Researcher: The site on this Clostridium thioredoxin mixes acidic side chains with hydrophobic ones, along strands and neighbouring helices. How does a minibinder satisfy both kinds of chemistry?

The target sequence is MVKDIFDSNFKEEVLECDKPVVVEFFATWCPHCKALAPVLEKVSEETEGVKFVRMDIDQNLESVRRFNIESTPTLIIFENGEIVDANIGFLPRRQLVDFIQANI

The starting binder is DEERRRRRRRREERLRRLERRAARFDERLSAYLRWRRSGDPDDPEANPFHGISDAMLLAIRESHTRELARAQAQ

Here is the predicted structure of the unmutated complex.
């Protein structure tokens, strides 16, 4: 399950989370984001011990500026309140799993 | 005793995980620096960090350094 989060709860949902957190920065108008959505949802249901959230770049300007998000989709993995890896662009399922597993 | 052995095992596992993550990232970063030095502008997709800013790469590397330092101090 990939939950929509916002600047107002980013600290609670991501920085203060005890599990690794995969954050997708997306836009509703972005074709690659639309292609990634079902893939990310499926992987989120199959991956234990990892929290999945997403942030609409048009609604979360503070985080976009903070993390210098220049394109979508962008995946950032956080652990213990710190960024530990990132990926820019669409990933097919196997590569998404590999990216996540390398960082947990 | 068994509790002490369990804590040591968990600590060693965490250290190994963090070391592997940092090493994997450093290998990608080394490949990126070689790509930049080669000066092949006709193949930007050969960049192992395609689309990722230098600022983000630095932040990730610094995070790995801090994680390792904290884990080793324990």
């Amino acid at each position: 399950m990939v939950k929509d989060i916002f600047d107002s709860n980013f600290k609670e949902e991501v920085l203060e989370c005890d599990k690794p957190v995969v954050v997708e920065f997306f836009a509703t108008w972005c074709p690659h984001c639309k292609a990634l959505a079902p893939v990310l949802e499926k992987v989120s249901e199959e991956t234990e011990g990892v929290k999945f959230v997403r942030m609409d770049i048009d609604q979360n300007l503070e985080s976009v500026r903070r993390f210098n998000i220049e394109s979508t989709p962008t995946l950032i993995i956080f652990e213990n309140g710190e960024i530990v890896d990132a990926n820019i662009g669409f990933l097919p399922r196997r590569q998404l799993v590999d990216f996540i597993q390398a960082n947990i | 005793d068994e509790e002490r052995r369990r804590r040591r095992r968990r600590r060693e596992e965490r250290l190994r995980r963090l070391e592997r993550r940092a090493a994997r990232f450093d290998e990608r970063l080394s490949a990126y620096l070689r790509w930049r030095r080669s000066g092949d502008p006709d193949d930007p997709e050969a960049n192992p960090f395609h689309g990722i800013s230098d600022a983000m790469l630095l932040a990730i590397r610094e995070s790995h350094t801090r994680e390792l330092a904290r884990a080793q101090a324990q």

Modeller: Every structure and outcome here is computed, and none is measured. Initially, the binder's first helix pairs Arg17 and Arg21 with target Glu79, and Arg28 with target Asp85. Its second helix lays Met56 and Ile60 across the target's 83–86 strand, while Ser63, Arg66, Glu67 and Arg70 surround target Glu82.

Researcher: What happens with Arg28→His + His50→Met + Ser63→Ile?

Modeller: This mutant is predicted to bind more weakly. In the parent sequence, Arg28 has its salt bridge, loop residue His50 grazes target Ile88, and Ser63 hydrogen-bonds to target Glu82 and the Ile83 backbone. No reliable pose emerges, so lost polar contacts are only a possible cause.

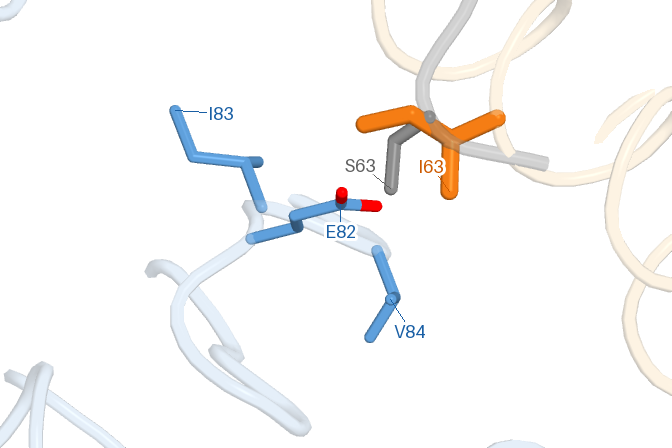
Ser63→Ile near target Glu82, Ile83 and Val84, with the old side chain gray, the new one orange and target residues blue. The close-ups each come from a single predicted structure, whose polar contacts are dashed; the text follows the consensus of the predictions, so the two can differ.

Researcher: And Glu2→Leu + Thr65→Pro?

Modeller: The modelled interface deteriorates, and the pose is uncertain. Neither original residue steadily touches the target, but proline may distort the second helix.

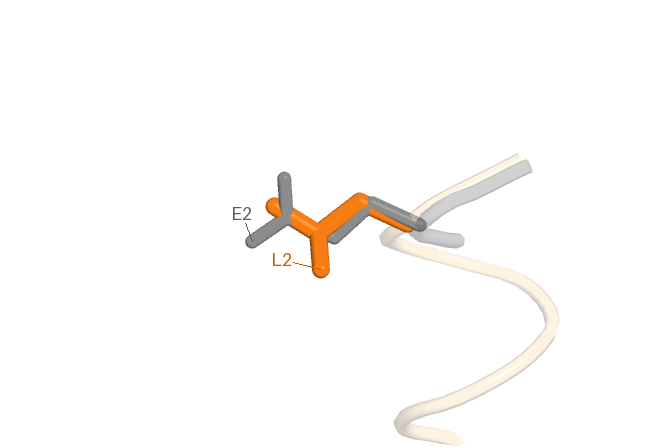
Glu2→Leu overlaid on the parent pose, with no target residue close enough to draw.

Researcher: How about Phe25→His + Met56→Val + Ile60→Arg?

Modeller: It is predicted to be very harmful, leaving no dependable pose. Phe25 only brushes target Asp85, but Met56 and Ile60 cover the strand around target Ile83. Shortening one and charging the other plausibly spoils that hydrophobic packing.

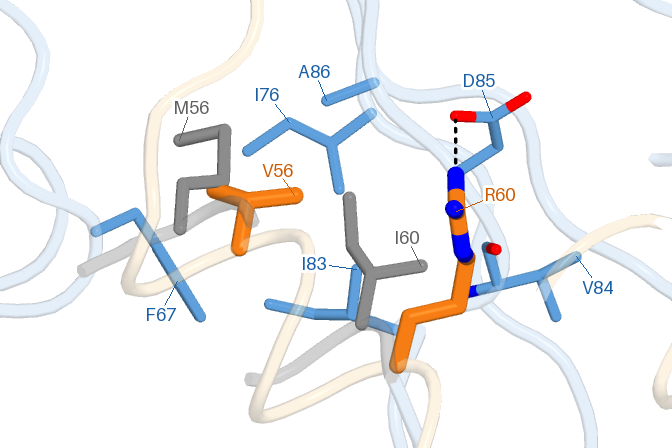
Ile60→Arg and Met56→Val near target Ile83, Val84, Asp85 and Ala86.

Researcher: What does Arg4→Glu + Glu67→His do?

Modeller: The modelled interface improves, and this becomes the parent sequence. Glu67 puts negative charge beside target Glu82, whereas histidine packs there and hydrogen-bonds to target Asn80 and the Glu79 backbone. Binder Arg14 also gains a salt bridge to target Glu79. Relieved repulsion is a likely reason, though the edit at noncontacting position 4 may contribute.

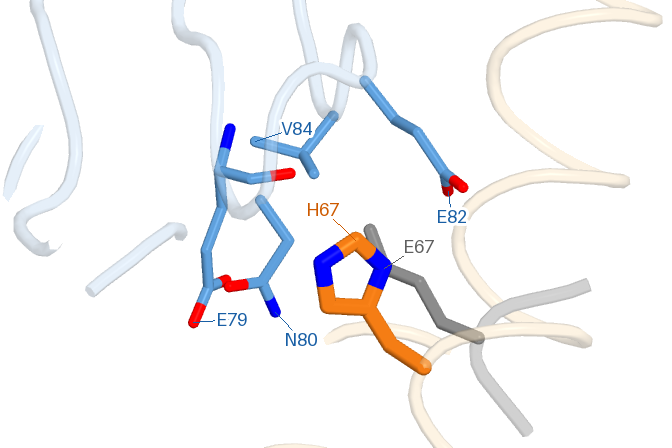
Glu67→His among target Glu79, Asn80, Glu82 and Val84.

Researcher: What about Arg17→Met + His64→Tyr + Arg66→His + His67→Tyr?

Modeller: That is predicted to weaken binding greatly, with no trustworthy placement. The edits replace hydrogen-bond partners of the target's Ile104, Val84 and Glu79 backbones, plus a salt bridge to its Glu82. The tyrosines may also be too bulky.

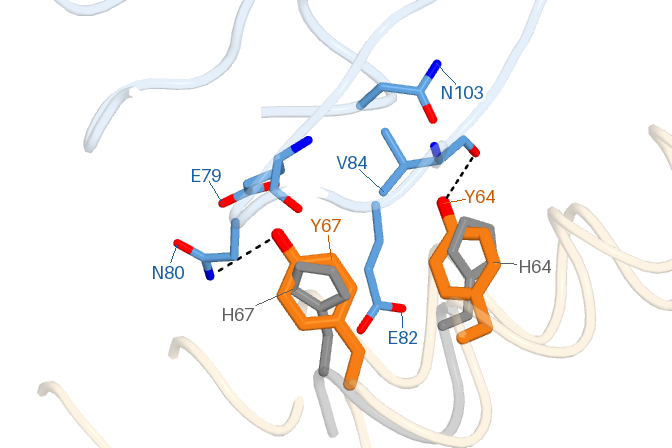
His67→Tyr and His64→Tyr near target Glu79, Asn80, Glu82 and Val84.

Researcher: And Arg14→Ser + Arg66→Asn?

Modeller: The pair is predicted to be harmless but brings no gain, so the parent sequence stays. Ser14 loses the bridge to target Glu79, while Asn66 trades the bridge to target Glu82 for a hydrogen bond. Both bridges seem dispensable, perhaps because other arginines serve those acids.

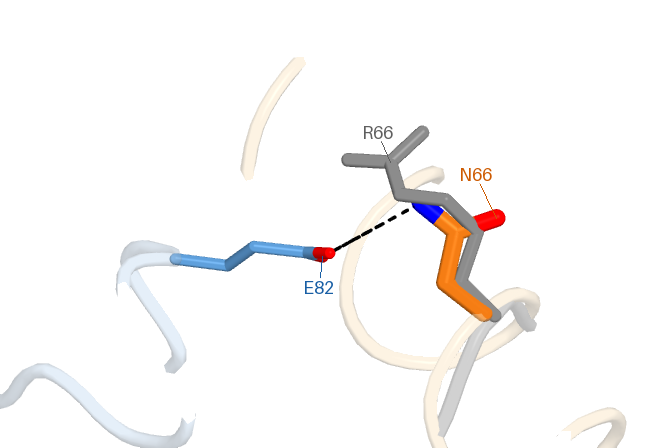
Arg66→Asn beside target Glu82.

Researcher: How does Ile60→Lys + His64→Met + Arg70→Lys fare?

Modeller: The modelled interface deteriorates sharply, and the binder's position becomes unclear. Lysine could still pair with target Glu82 as Arg70 does, but methionine cannot reproduce histidine's hydrogen bond to the target Val84 backbone. As with arginine earlier, charge at position 60 may suit the hydrophobic strand poorly.

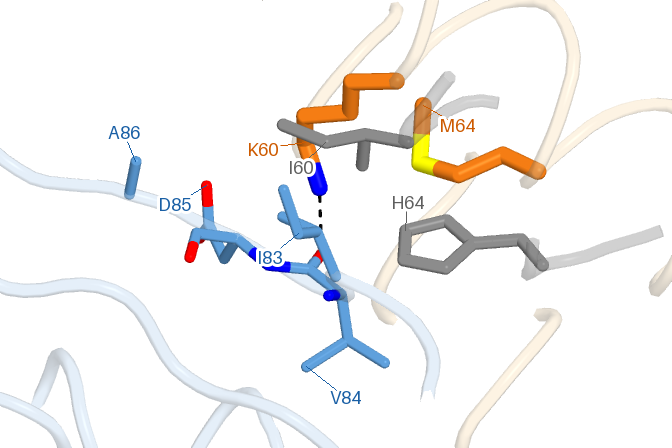
Ile60→Lys and His64→Met near target Ile83, Val84, Asp85 and Ala86.

Researcher: What of Arg21→Gln + Arg28→Tyr + Ser63→Glu?

Modeller: The mutant is predicted to bind far more weakly, without a credible pose. Besides bridging to target Glu79, Arg21 lies against target Val84 and Asn103. Removing it and Arg28 while adding an acid near target Glu82 probably undermines the charge match.

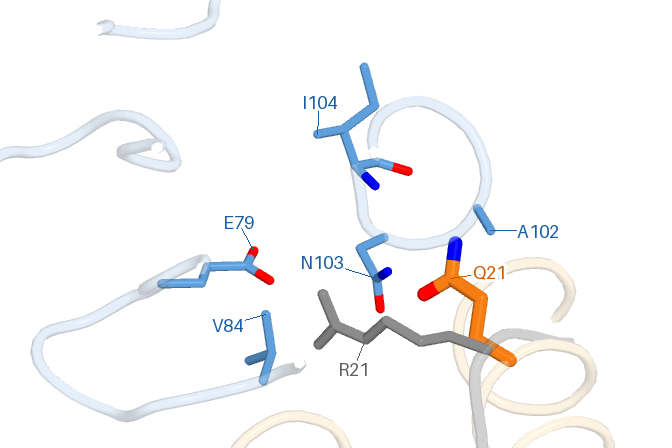
Arg21→Gln overlaid on the parent pose, near target Glu79, Val84 and Asn103.

Researcher: And Arg28→Ile + Gly51→Gln?

Modeller: These edits are predicted to be harmful. Gln51 rests against target Ile88, which glycine hardly reaches, but Ile28 makes no steady contact. The added packing apparently cannot offset losing the bridge to target Asp85, although replacing a loop glycine may carry its own cost.

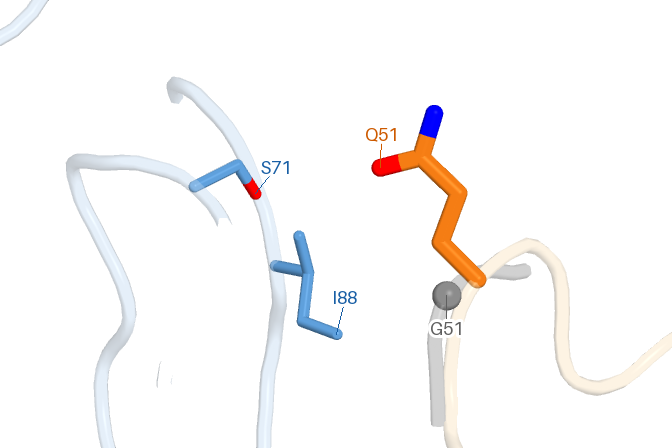
Gly51→Gln near target Ser71 and Ile88.

Researcher: What comes of Arg14→Leu + Arg21→His + Arg28→Lys?

Modeller: Binding is predicted to weaken severely, and the pose is unresolved. All three arginines bridge to target Glu79 or Asp85. Since Arg14 seems expendable, suspicion falls on the other two: histidine is shorter and mostly neutral, and lysine offers fewer hydrogen bonds.

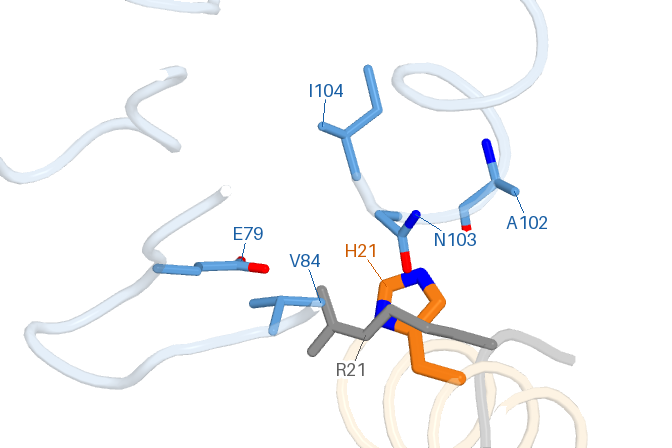
Arg21→His near target Glu79, Val84 and Asn103.

Researcher: How about Arg24→Lys + Arg66→Lys?

Modeller: The modelled interface deteriorates. Lys66 keeps the bridge to target Glu82 but loses the packing, and Lys24 gives up Arg24's contact with target Ala102. Preserving charge alone seems insufficient.

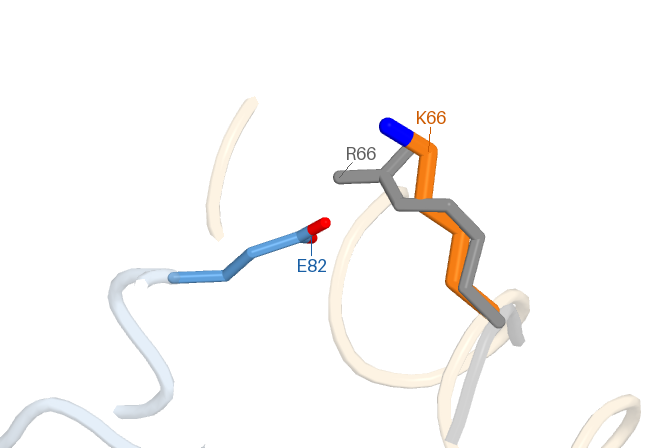
Arg66→Lys beside target Glu82.

Researcher: And Arg17→His + Ser53→Met + Arg66→Phe?

Modeller: This is predicted to be very harmful, with no settled pose. Ser53 merely skims target Asn68. Histidine may not reach the target Ile104 backbone as Arg17 does, and phenylalanine, unlike arginine or asparagine, cannot hydrogen-bond to target Glu82.

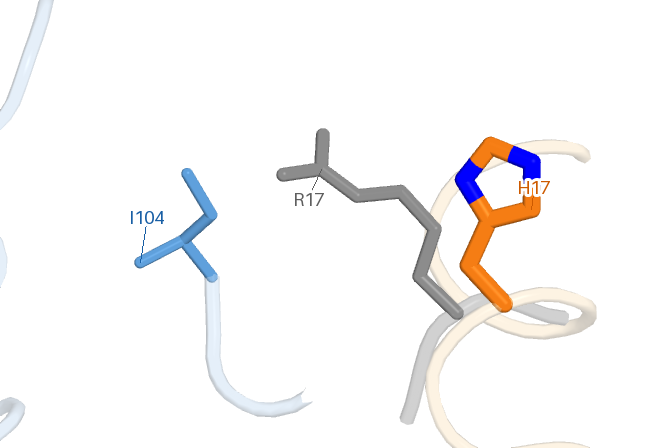
Arg17→His overlaid on the parent pose, near target Ile104.

Researcher: What does His50→Gly + Ile52→Val do?

Modeller: It is predicted to strengthen binding, and both edits carry forward. Position 50 still grazes target Ile88, and Val52 packs against target Ala86 and Ile88 just as isoleucine does. The contacts leave the gain unexplained; smaller residues might let the loop settle.

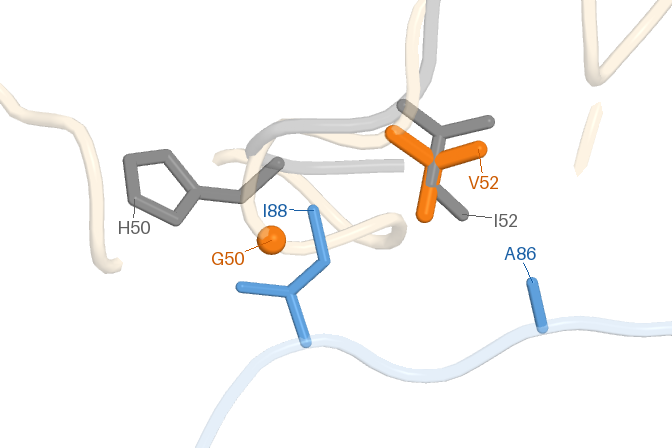
Ile52→Val and His50→Gly near target Ala86 and Ile88.

Researcher: And Leu33→Gln + Ser63→Glu?

Modeller: The modelled interface deteriorates badly, and its geometry is doubtful. Glu63 again replaces a hydrogen-bond donor to target Glu82 with a potentially repelling charge. Leu33 has no steady target contact, but could support the binder's fold.

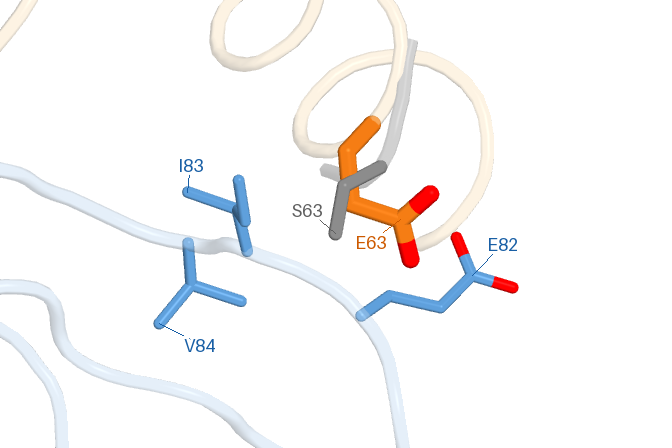
Ser63→Glu near target Glu82, Ile83 and Val84.

Researcher: What about Arg21→Gln + Arg28→Phe + Ser63→Ala?

Modeller: Much weaker binding is predicted, again without a reliable pose. Alanine drops serine's hydrogen bonds but adds no acid, so losing the two arginines' bridges to target Glu79 and Asp85 may be enough.

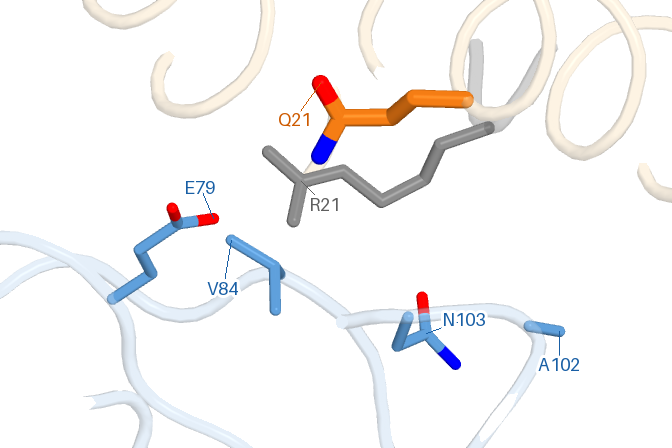
Arg21→Gln overlaid on the parent pose, near target Glu79, Val84, Ala102 and Asn103.

Researcher: How does Glu3→Ser + Asn47→Asp + Arg61→Lys fare?

Modeller: It is predicted to be helpful and becomes the parent sequence. None of these positions steadily touches the target before or after, so contacts offer no explanation.

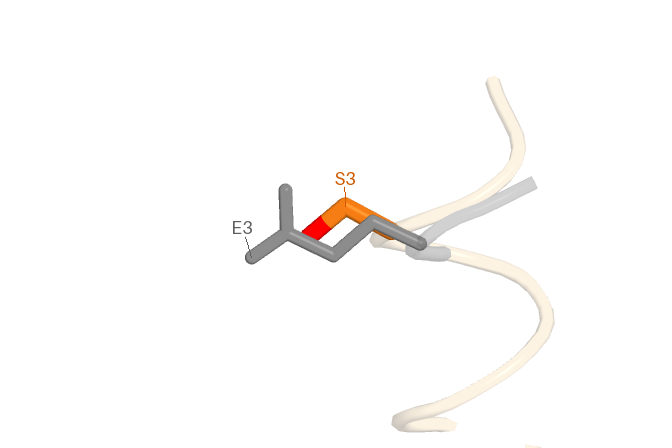
Glu3→Ser, with no target residue near enough to show.

Researcher: And Arg14→Glu + Arg24→His + Ala55→Asp + Ser63→Val?

Modeller: This mutant is predicted to bind more tightly, and it is kept. Val63 exchanges serine's hydrogen bonds for packing on target Glu82. His24 still touches target Ala102, without the backbone hydrogen bond. Position 55 makes no steady contact, and Glu14 puts like charge near target Glu79.

Elsewhere, binder Arg21 loses a hydrogen bond, and His64 and Arg66 lose some packing. However, binder Arg28 gains hydrogen bonds to target Asn87 and the Ala86 backbone, and binder Phe49 pairs its backbone with target Ile88's. Those gains may outweigh the losses, but no single edit can take credit.

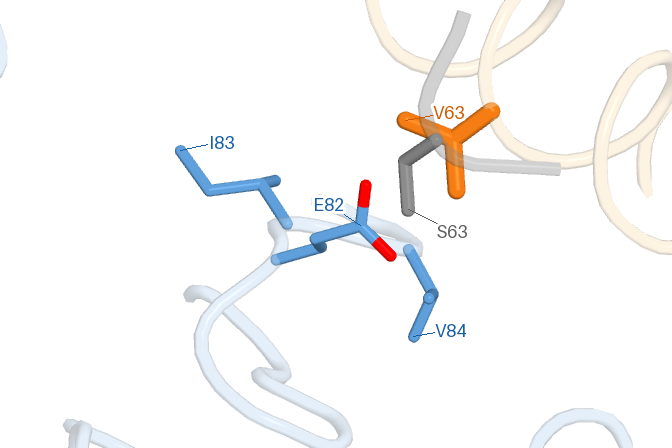
Ser63→Val near target Glu82, Ile83 and Val84.

Researcher: Which design is best overall?

Modeller: That last mutant, whose interface is confidently modelled and predicted to be far better than the starting one.

Its sequence is DESERRRRRRREEELRRLERRAAHFDERLSAYLRWRRSGDPDDPEADPFGGVSDDMLLAIKEVHTRHLARAQAQ

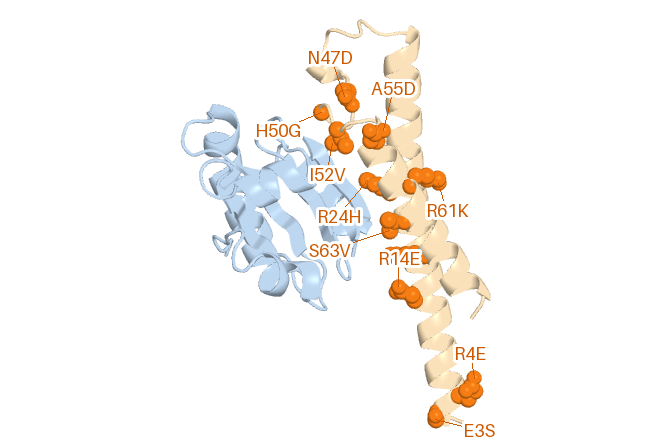
The final complex, with the target pale blue, the binder pale orange and side chains that differ from the start as orange spheres.

Researcher: So what does this target want from a binder?

Modeller: The predictions favor arginines at binder positions 17 and 21 facing target Glu79, and at 28 facing target Asp85. They favor hydrophobic Ile60 and Val52 along the target's 83–88 stretch, with His64 hydrogen-bonding to its backbone. Around target Glu82, they favor histidine at binder position 67, a hydrogen-bond donor at 66, and compact valine or serine at 63.

They disfavor acids at binder positions 63 and 67, charge at 60, proline within the second helix, and replacing Arg21 or Arg28. Because the edits come in groups, each of these preferences remains an inference.